# Tuning a minibinder against a nuclear transport factor 2 family protein

Target, a nuclear transport factor 2 family protein from Bacteroidota: MMGLQTLYAQQKPEESKLEESLIALSKMKWKWMAEKDVASLDDLFHANAVFVHMGGTMNKEQEIGVIKSGRIEYKHAEIEETTVRFVDQTAIVLDKIRLTAIVGGKEVVNPFMVTEVYVFTDNRWKLASLSFTRLLGD

Starting binder, 65 residues: MNEEELKEFLQKMRSLVKYAKKYKISDEDFFEMAAYLIRKYFGPDGSDEEVREILKEALKILESQ

This is the structural model for those sequences.
Amino acid sequence: MMGLQTLYAQQKPEESKLEESLIALSKMKWKWMAEKDVASLDDLFHANAVFVHMGGTMNKEQEIGVIKSGRIEYKHAEIEETTVRFVDQTAIVLDKIRLTAIVGGKEVVNPFMVTEVYVFTDNRWKLASLSFTRLLGD
Amino acid sequence: MNEEELKEFLQKMRSLVKYAKKYKISDEDFFEMAAYLIRKYFGPDGSDEEVREILKEALKILESQ
Repeated sequence: MMGLQTLYAQQKPEESKLEESLIALSKMKWKWMAEKDVASLDDLFHANAVFVHMGGTMNKEQEIGVIKSGRIEYKHAEIEETTVRFVDQTAIVLDKIRLTAIVGGKEVVNPFMVTEVYVFTDNRWKLASLSFTRLLGD
Repeated sequence: MNEEELKEFLQKMRSLVKYAKKYKISDEDFFEMAAYLIRKYFGPDGSDEEVREILKEALKILESQ
């Protein structure tokens, strides 16, 4: 039993390990957004990052600003599924979530497929884009 | 790692533990997130076994506070 688990772990490809790290990073990102940890988010967000919301597109400074002020509060992202796809030095992460947020002082719960685009630069993954696609089905 | 980095790591681990309790995240998700923090502060090449040992020690320290 132990030998089989050890062999499995030793045979994991480098891409599978990177996939696990991107999934963890995405989960940490939702935590940082919920906690208004703007320092961690500033470190994660690429300088040219763009954020696409149902109500409009924001740059990095605007997204951090709405989190810091509480104009958007990402209370909790219940993550149902996360997938990762690598395209050269880009990682595309898809999170299927139910997001509880406070927007303009009103609590809303929405089902989203969230697209997160990470680029590998300066020996780290930086978030370059995040887009919310509201799911219409049950 | 220096004293400031260790303090920062422990603060982030405390935050993660509180988050995990609040939202009842699974043990698997908790380990995945904790491993991310541990590898960020202690080095990217740590095995899962080394990560679990560091996690155990970190949780002991947090319980003593």

The site is mostly helical. Target residues L25, M28 and W32 offer a hydrophobic patch, with the charged K17, E20, K27, K31 and E35 nearby and H76 on a strand. The binder meets this surface with its first two helices.

All structures and binding effects described here are computed, not measured in a laboratory. Each mutant is made from, and compared with, the template: the best design so far.

## 1. Y19F

Binder Y19, in helix 1, rests against target K31. With phenylalanine here, predicted affinity is much lower, and no reliable binding pose emerges. Only the hydroxyl has been removed, which suggests that it matters, although the packing against K31 does not explain why.

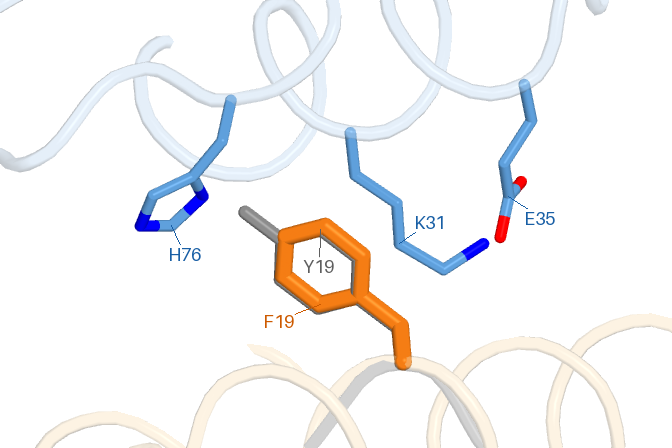
Y19F overlaid on the template's pose near target K31, E35 and H76, with the old side chain gray, the new one orange and target residues blue. These views use one predicted model apiece and draw its polar contacts as dashes; only those that persist from model to model count as bonds in the text.

## 2. R39S

In helix 2, binder R39 sits close to another positive charge, target K17. Serine lowers predicted affinity and leaves the binder's placement uncertain. Relieving repulsion might have been expected to help, so this contact cannot account for the result. Serine's weaker preference for helices may contribute.

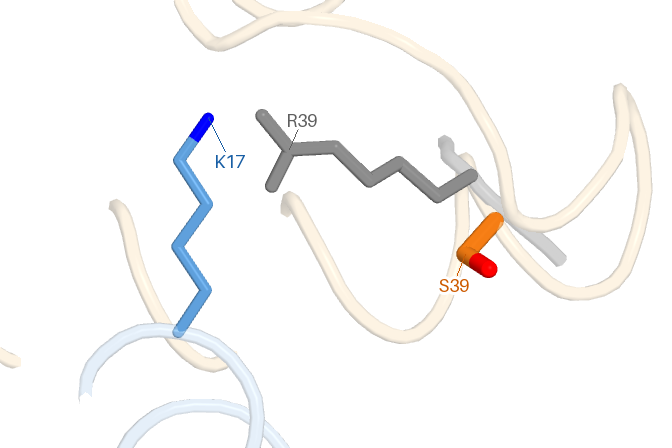
R39S beside target K17.

## 3. M33L

Binder M33 reaches from helix 2 to target K27, M28 and K31. Predicted affinity is far lower with leucine, and the complex cannot be modelled with confidence. Both residues are hydrophobic, so shape is the likely issue: flexible, unbranched methionine may fit where forked leucine cannot.

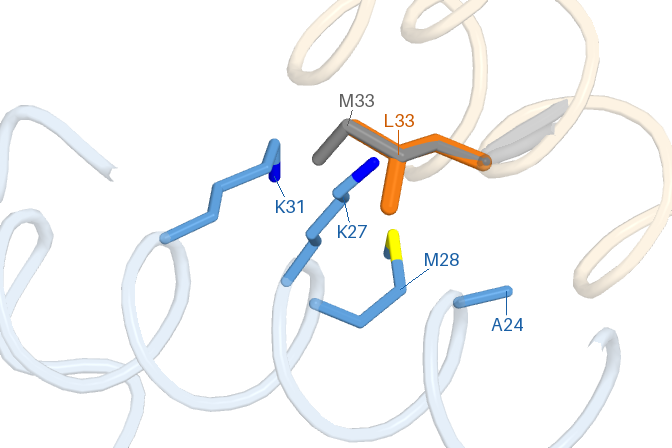
M33L overlaid on the template's pose, with target A24, K27, M28 and K31.

## 4. D29E/L37F

Both positions lie in binder helix 2, where D29 packs against target K27 and forms a salt bridge with it, while L37 touches target M28. Together the mutations give much lower predicted affinity. There is no dependable pose to inspect. Each enlarges a contacting side chain and could cause crowding, but their effects cannot be separated here.

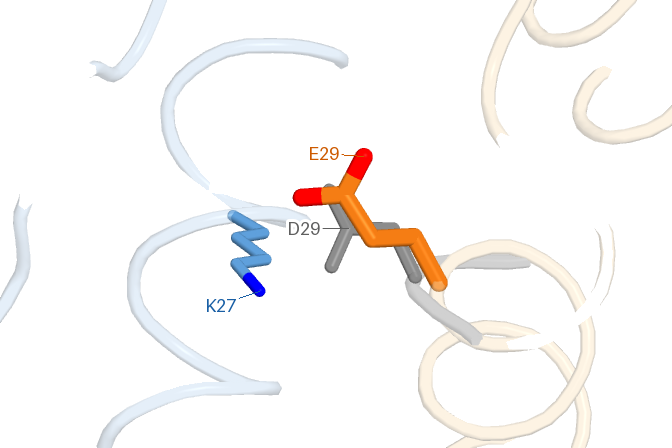
D29E overlaid on the template's pose, with target K27.

## 5. L16M

Binder L16, in helix 1, lies against target K31. Methionine makes predicted affinity much lower, with no clear binding arrangement. Lysine's hydrocarbon stem is a useful packing surface, and compact leucine may cover it better than the longer, more mobile methionine.

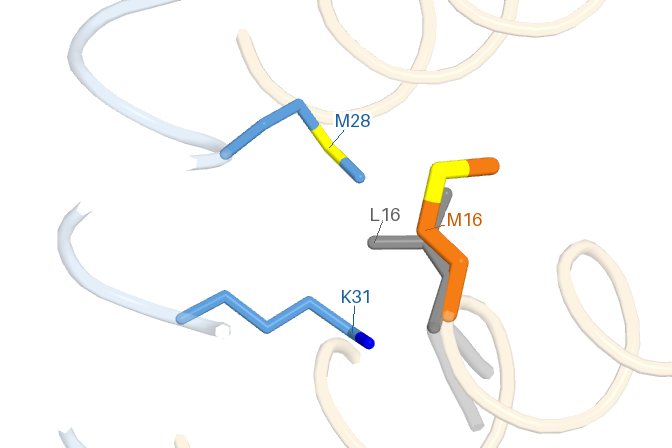
L16M with target M28 and K31.

## 6. Y36E

From helix 2, binder Y36 covers target L25, M28 and W32. The glutamate mutant has lower predicted affinity. The binder adopts a different pose, in which E36 makes no consistent contact with the target. A carboxylate is probably a poor substitute for an aromatic ring on this hydrophobic patch.

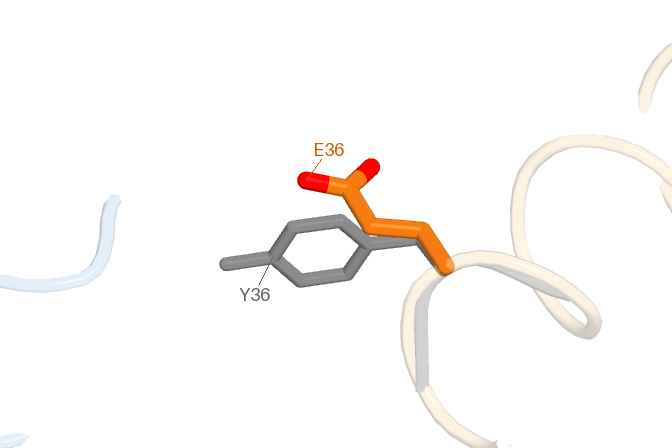
Y36E with the template overlaid on the new pose and no target residue close enough to draw.

## 7. Y23M

Binder Y23, in helix 1, hydrogen-bonds to the backbone of target K75 and leans on target H76. Predicted affinity is about the same with methionine, and the template stays.

M23 keeps the packing on H76 without the hydrogen bond. Elsewhere, binder L10 gains contact with target M1, while binder K12 loses its salt bridge to target D37 and binder S15 its hydrogen bond to target E35. These changes may offset one another, or each may matter little.

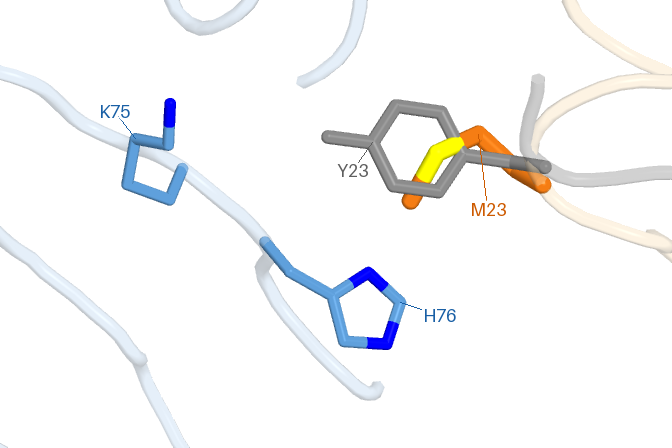
Y23M with target K75 and H76.

## 8. Y19E

This mutation replaces binder Y19, which lies on target K31, with an acid. Predicted affinity is far lower, and no trustworthy pose is found. An opposite charge near the lysine is apparently not enough. Taken with Y19F, the result suggests that the position needs the ring and hydroxyl together.

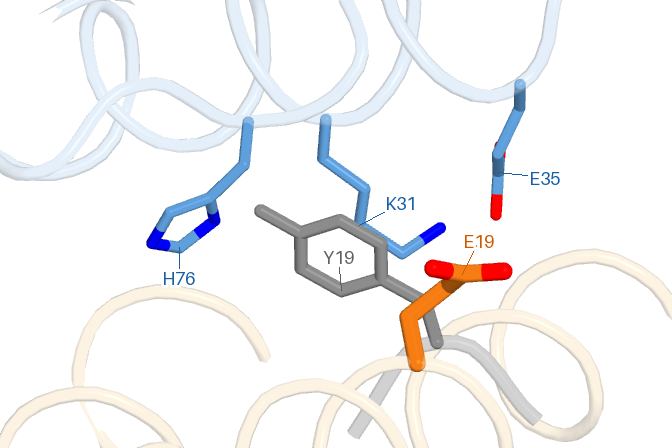
Y19E with target K31, E35 and H76.

## 9. K40E

Binder K40, in helix 2, only grazes target D43. Reversing its charge gives higher predicted affinity, and K40E is carried forward in the new template.

E40 makes slight contact with target R124, and the salt bridge from binder K12 to target D37 is lost. An acid may suit the electrostatics near R124, though so faint a contact is a thin explanation.

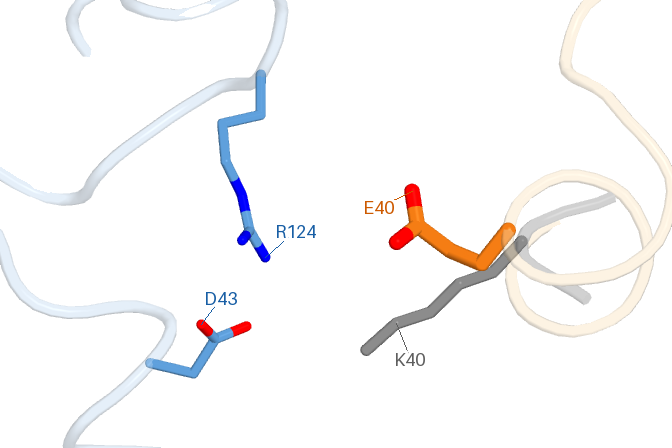
K40E with target D43 and R124.

## 10. S15D/L37F

Binder S15, in helix 1, hydrogen-bonds to target K31 and E35, and binder L37 contacts target M28. The pair has much lower predicted affinity and no well-defined pose. Aspartate could repel E35, or phenylalanine could crowd M28. L37F also appeared in mutant 4, which makes it a suspect, but neither mutant isolates it.

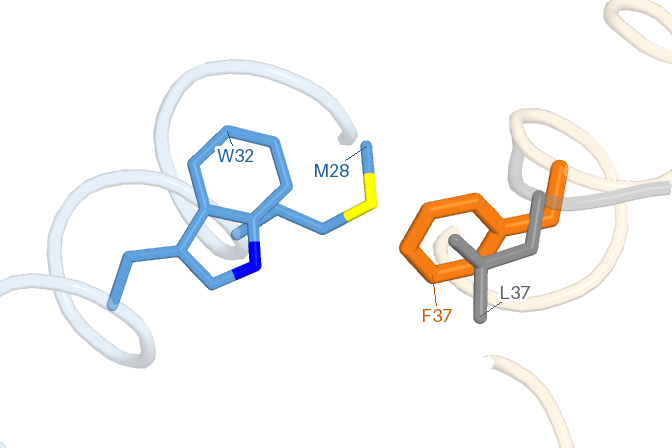
L37F with target M28 and W32.

## 11. Y23H/E32L

Binder Y23 contacts target H76 and the K75 backbone, while binder E32, in helix 2, forms a salt bridge with target K27. Predicted affinity is much higher, and both mutations join K40E in the template.

The pose shifts. H23 both packs against and hydrogen-bonds to target H76, and L32 trades the salt bridge for packing on target E20. Leucine may help by covering the hydrocarbon part of E20 and removing a nearby negative charge, while binder D29 still pairs with K27. Since the mutations came together, neither can take sole credit.

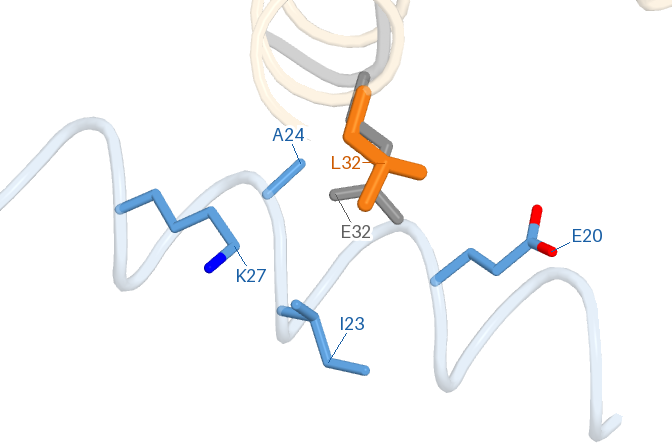
E32L with target E20, I23, A24 and K27.

## 12. D29E

Binder D29, the salt-bridge partner of target K27, is now lengthened on its own. The result is lower predicted affinity. E29 retains both the bridge and the packing, but the pose shifts, and the backbone of binder G46 gains a hydrogen bond to target K17. These contacts do not explain the loss; perhaps the shorter aspartate holds the helices at a better spacing.

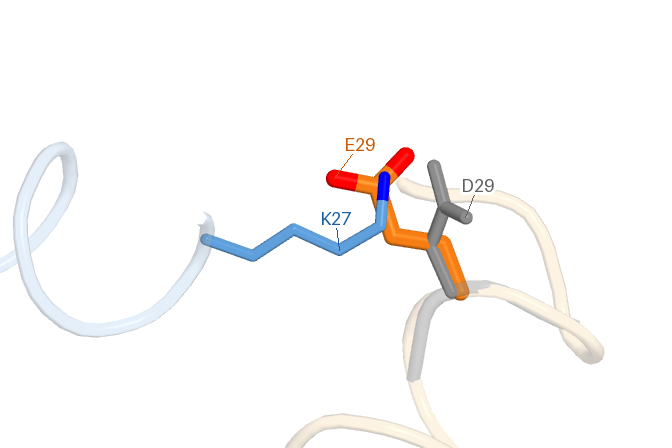
D29E near target K27, with the template overlaid on the new pose.

## 13. N2S

Binder N2 lies in a loop at the start of the chain and has no lasting target contact. Serine leaves predicted affinity essentially unchanged and is not kept. The pose shifts, but S2 also finds no partner, consistent with a position that contributes little.

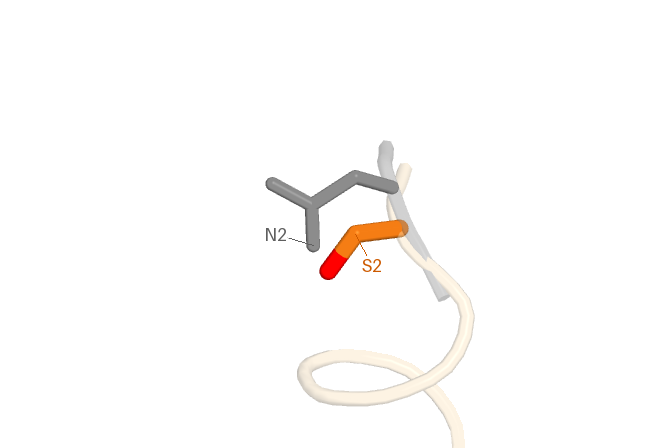
N2S, with no target residue close enough to draw.

## 14. E57A

Binder E57, in helix 3, does not consistently touch the target. With alanine, predicted affinity is much lower and the pose becomes uncertain. No interface contact explains this. The glutamate might instead support the binder's own fold or charge balance.

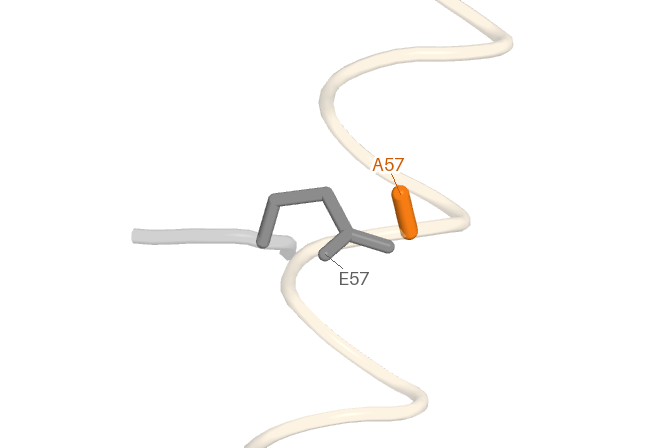
E57A overlaid on the template's pose, with no target residue in range.

## 15. H23S

Binder H23 packs against target H76 and hydrogen-bonds to it. Predicted affinity holds about level with serine, and the template keeps histidine. S23 only brushes H76, so the histidine's contacts seem dispensable. This hints that E32L drove the gain in mutant 11, although it was not tested alone.

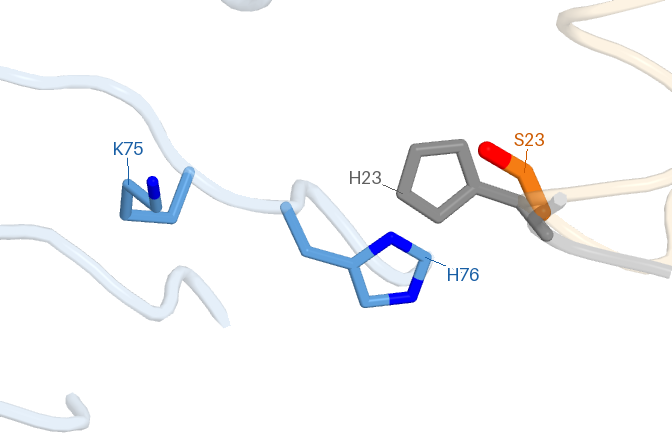
H23S with target K75 and H76.

## 16. Q11R/E57A

Neither binder Q11, in helix 1, nor binder E57 has a stable target contact. Changing both makes predicted affinity far lower, and the binder cannot be placed reliably. E57A did much the same alone and may account for the loss; Q11R does not rescue it.

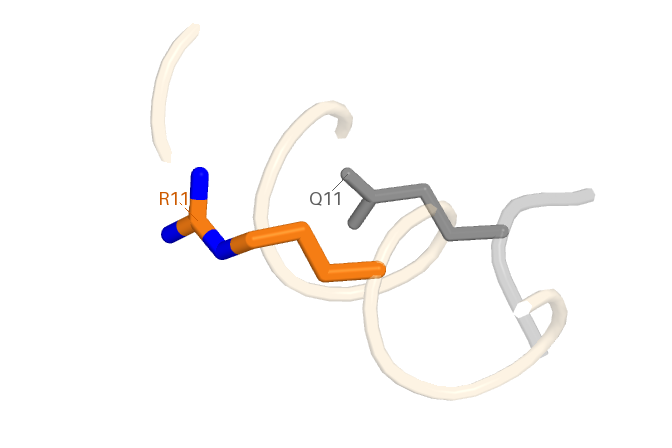
Q11R overlaid on the template's pose, with no target residue near enough to show.

## 17. D48Y/E63A

Binder D48 and E63 both lie in helix 3, without persistent target contacts. This mutant's predicted affinity is much lower, and its pose is unresolved. The contacts again offer no explanation. As with E57A, helix 3 loses negative charge, but either mutation could be responsible.

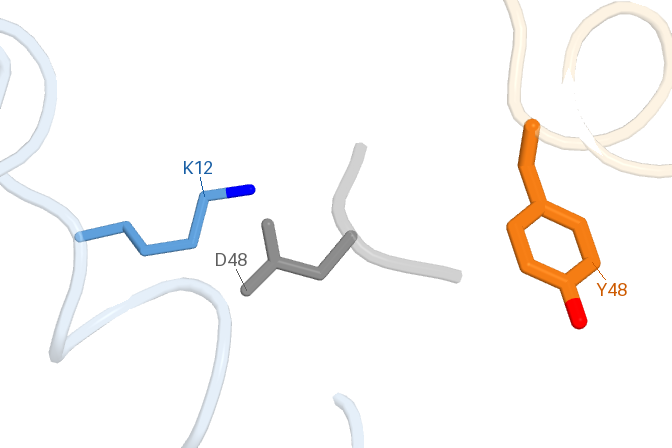
D48Y overlaid on the template's pose, with the target's K12.

## The final design and what the target wants

The best design is mutant 11, which carries Y23H/E32L/K40E. Its predicted affinity is much higher than the starting binder's, and its interface is modelled with confidence.

Final binder: MNEEELKEFLQKMRSLVKYAKKHKISDEDFFLMAAYLIREYFGPDGSDEEVREILKEALKILESQ

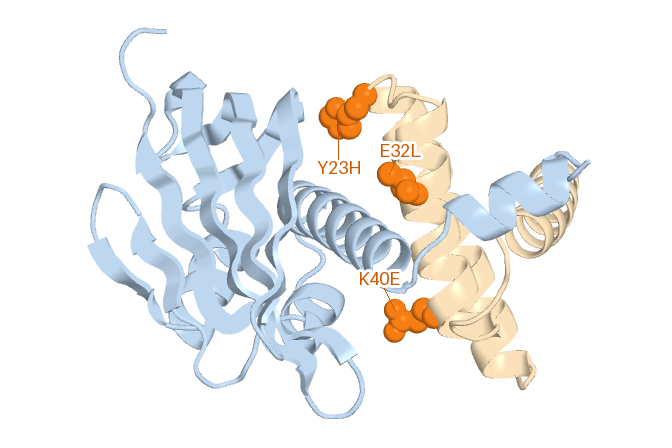
The final complex, with the target pale blue, the binder pale orange and the side chains changed by Y23H/E32L/K40E as orange spheres.

The predictions favor a hydrophobic face on binder helix 2: aromatic Y36 over target L25, M28 and W32, flexible M33 among target K27, M28 and K31, and L37 against target M28. Around that face, they favor a short acid at binder position 29 for target K27, glutamate at 40, arginine over serine at 39, and probably leucine at 32 against target E20.

On helix 1, they favor surrounding target K31 with binder L16, a complete tyrosine at 19 and probably the small, hydrogen-bonding S15. Binder position 23 is more forgiving.

They disfavor putting an acid on the hydrophobic patch, making even conservative swaps at binder positions 16, 19, 29 and 33, and stripping acids from helix 3. S15D and L37F also deserve caution, although each was tested only alongside another mutation.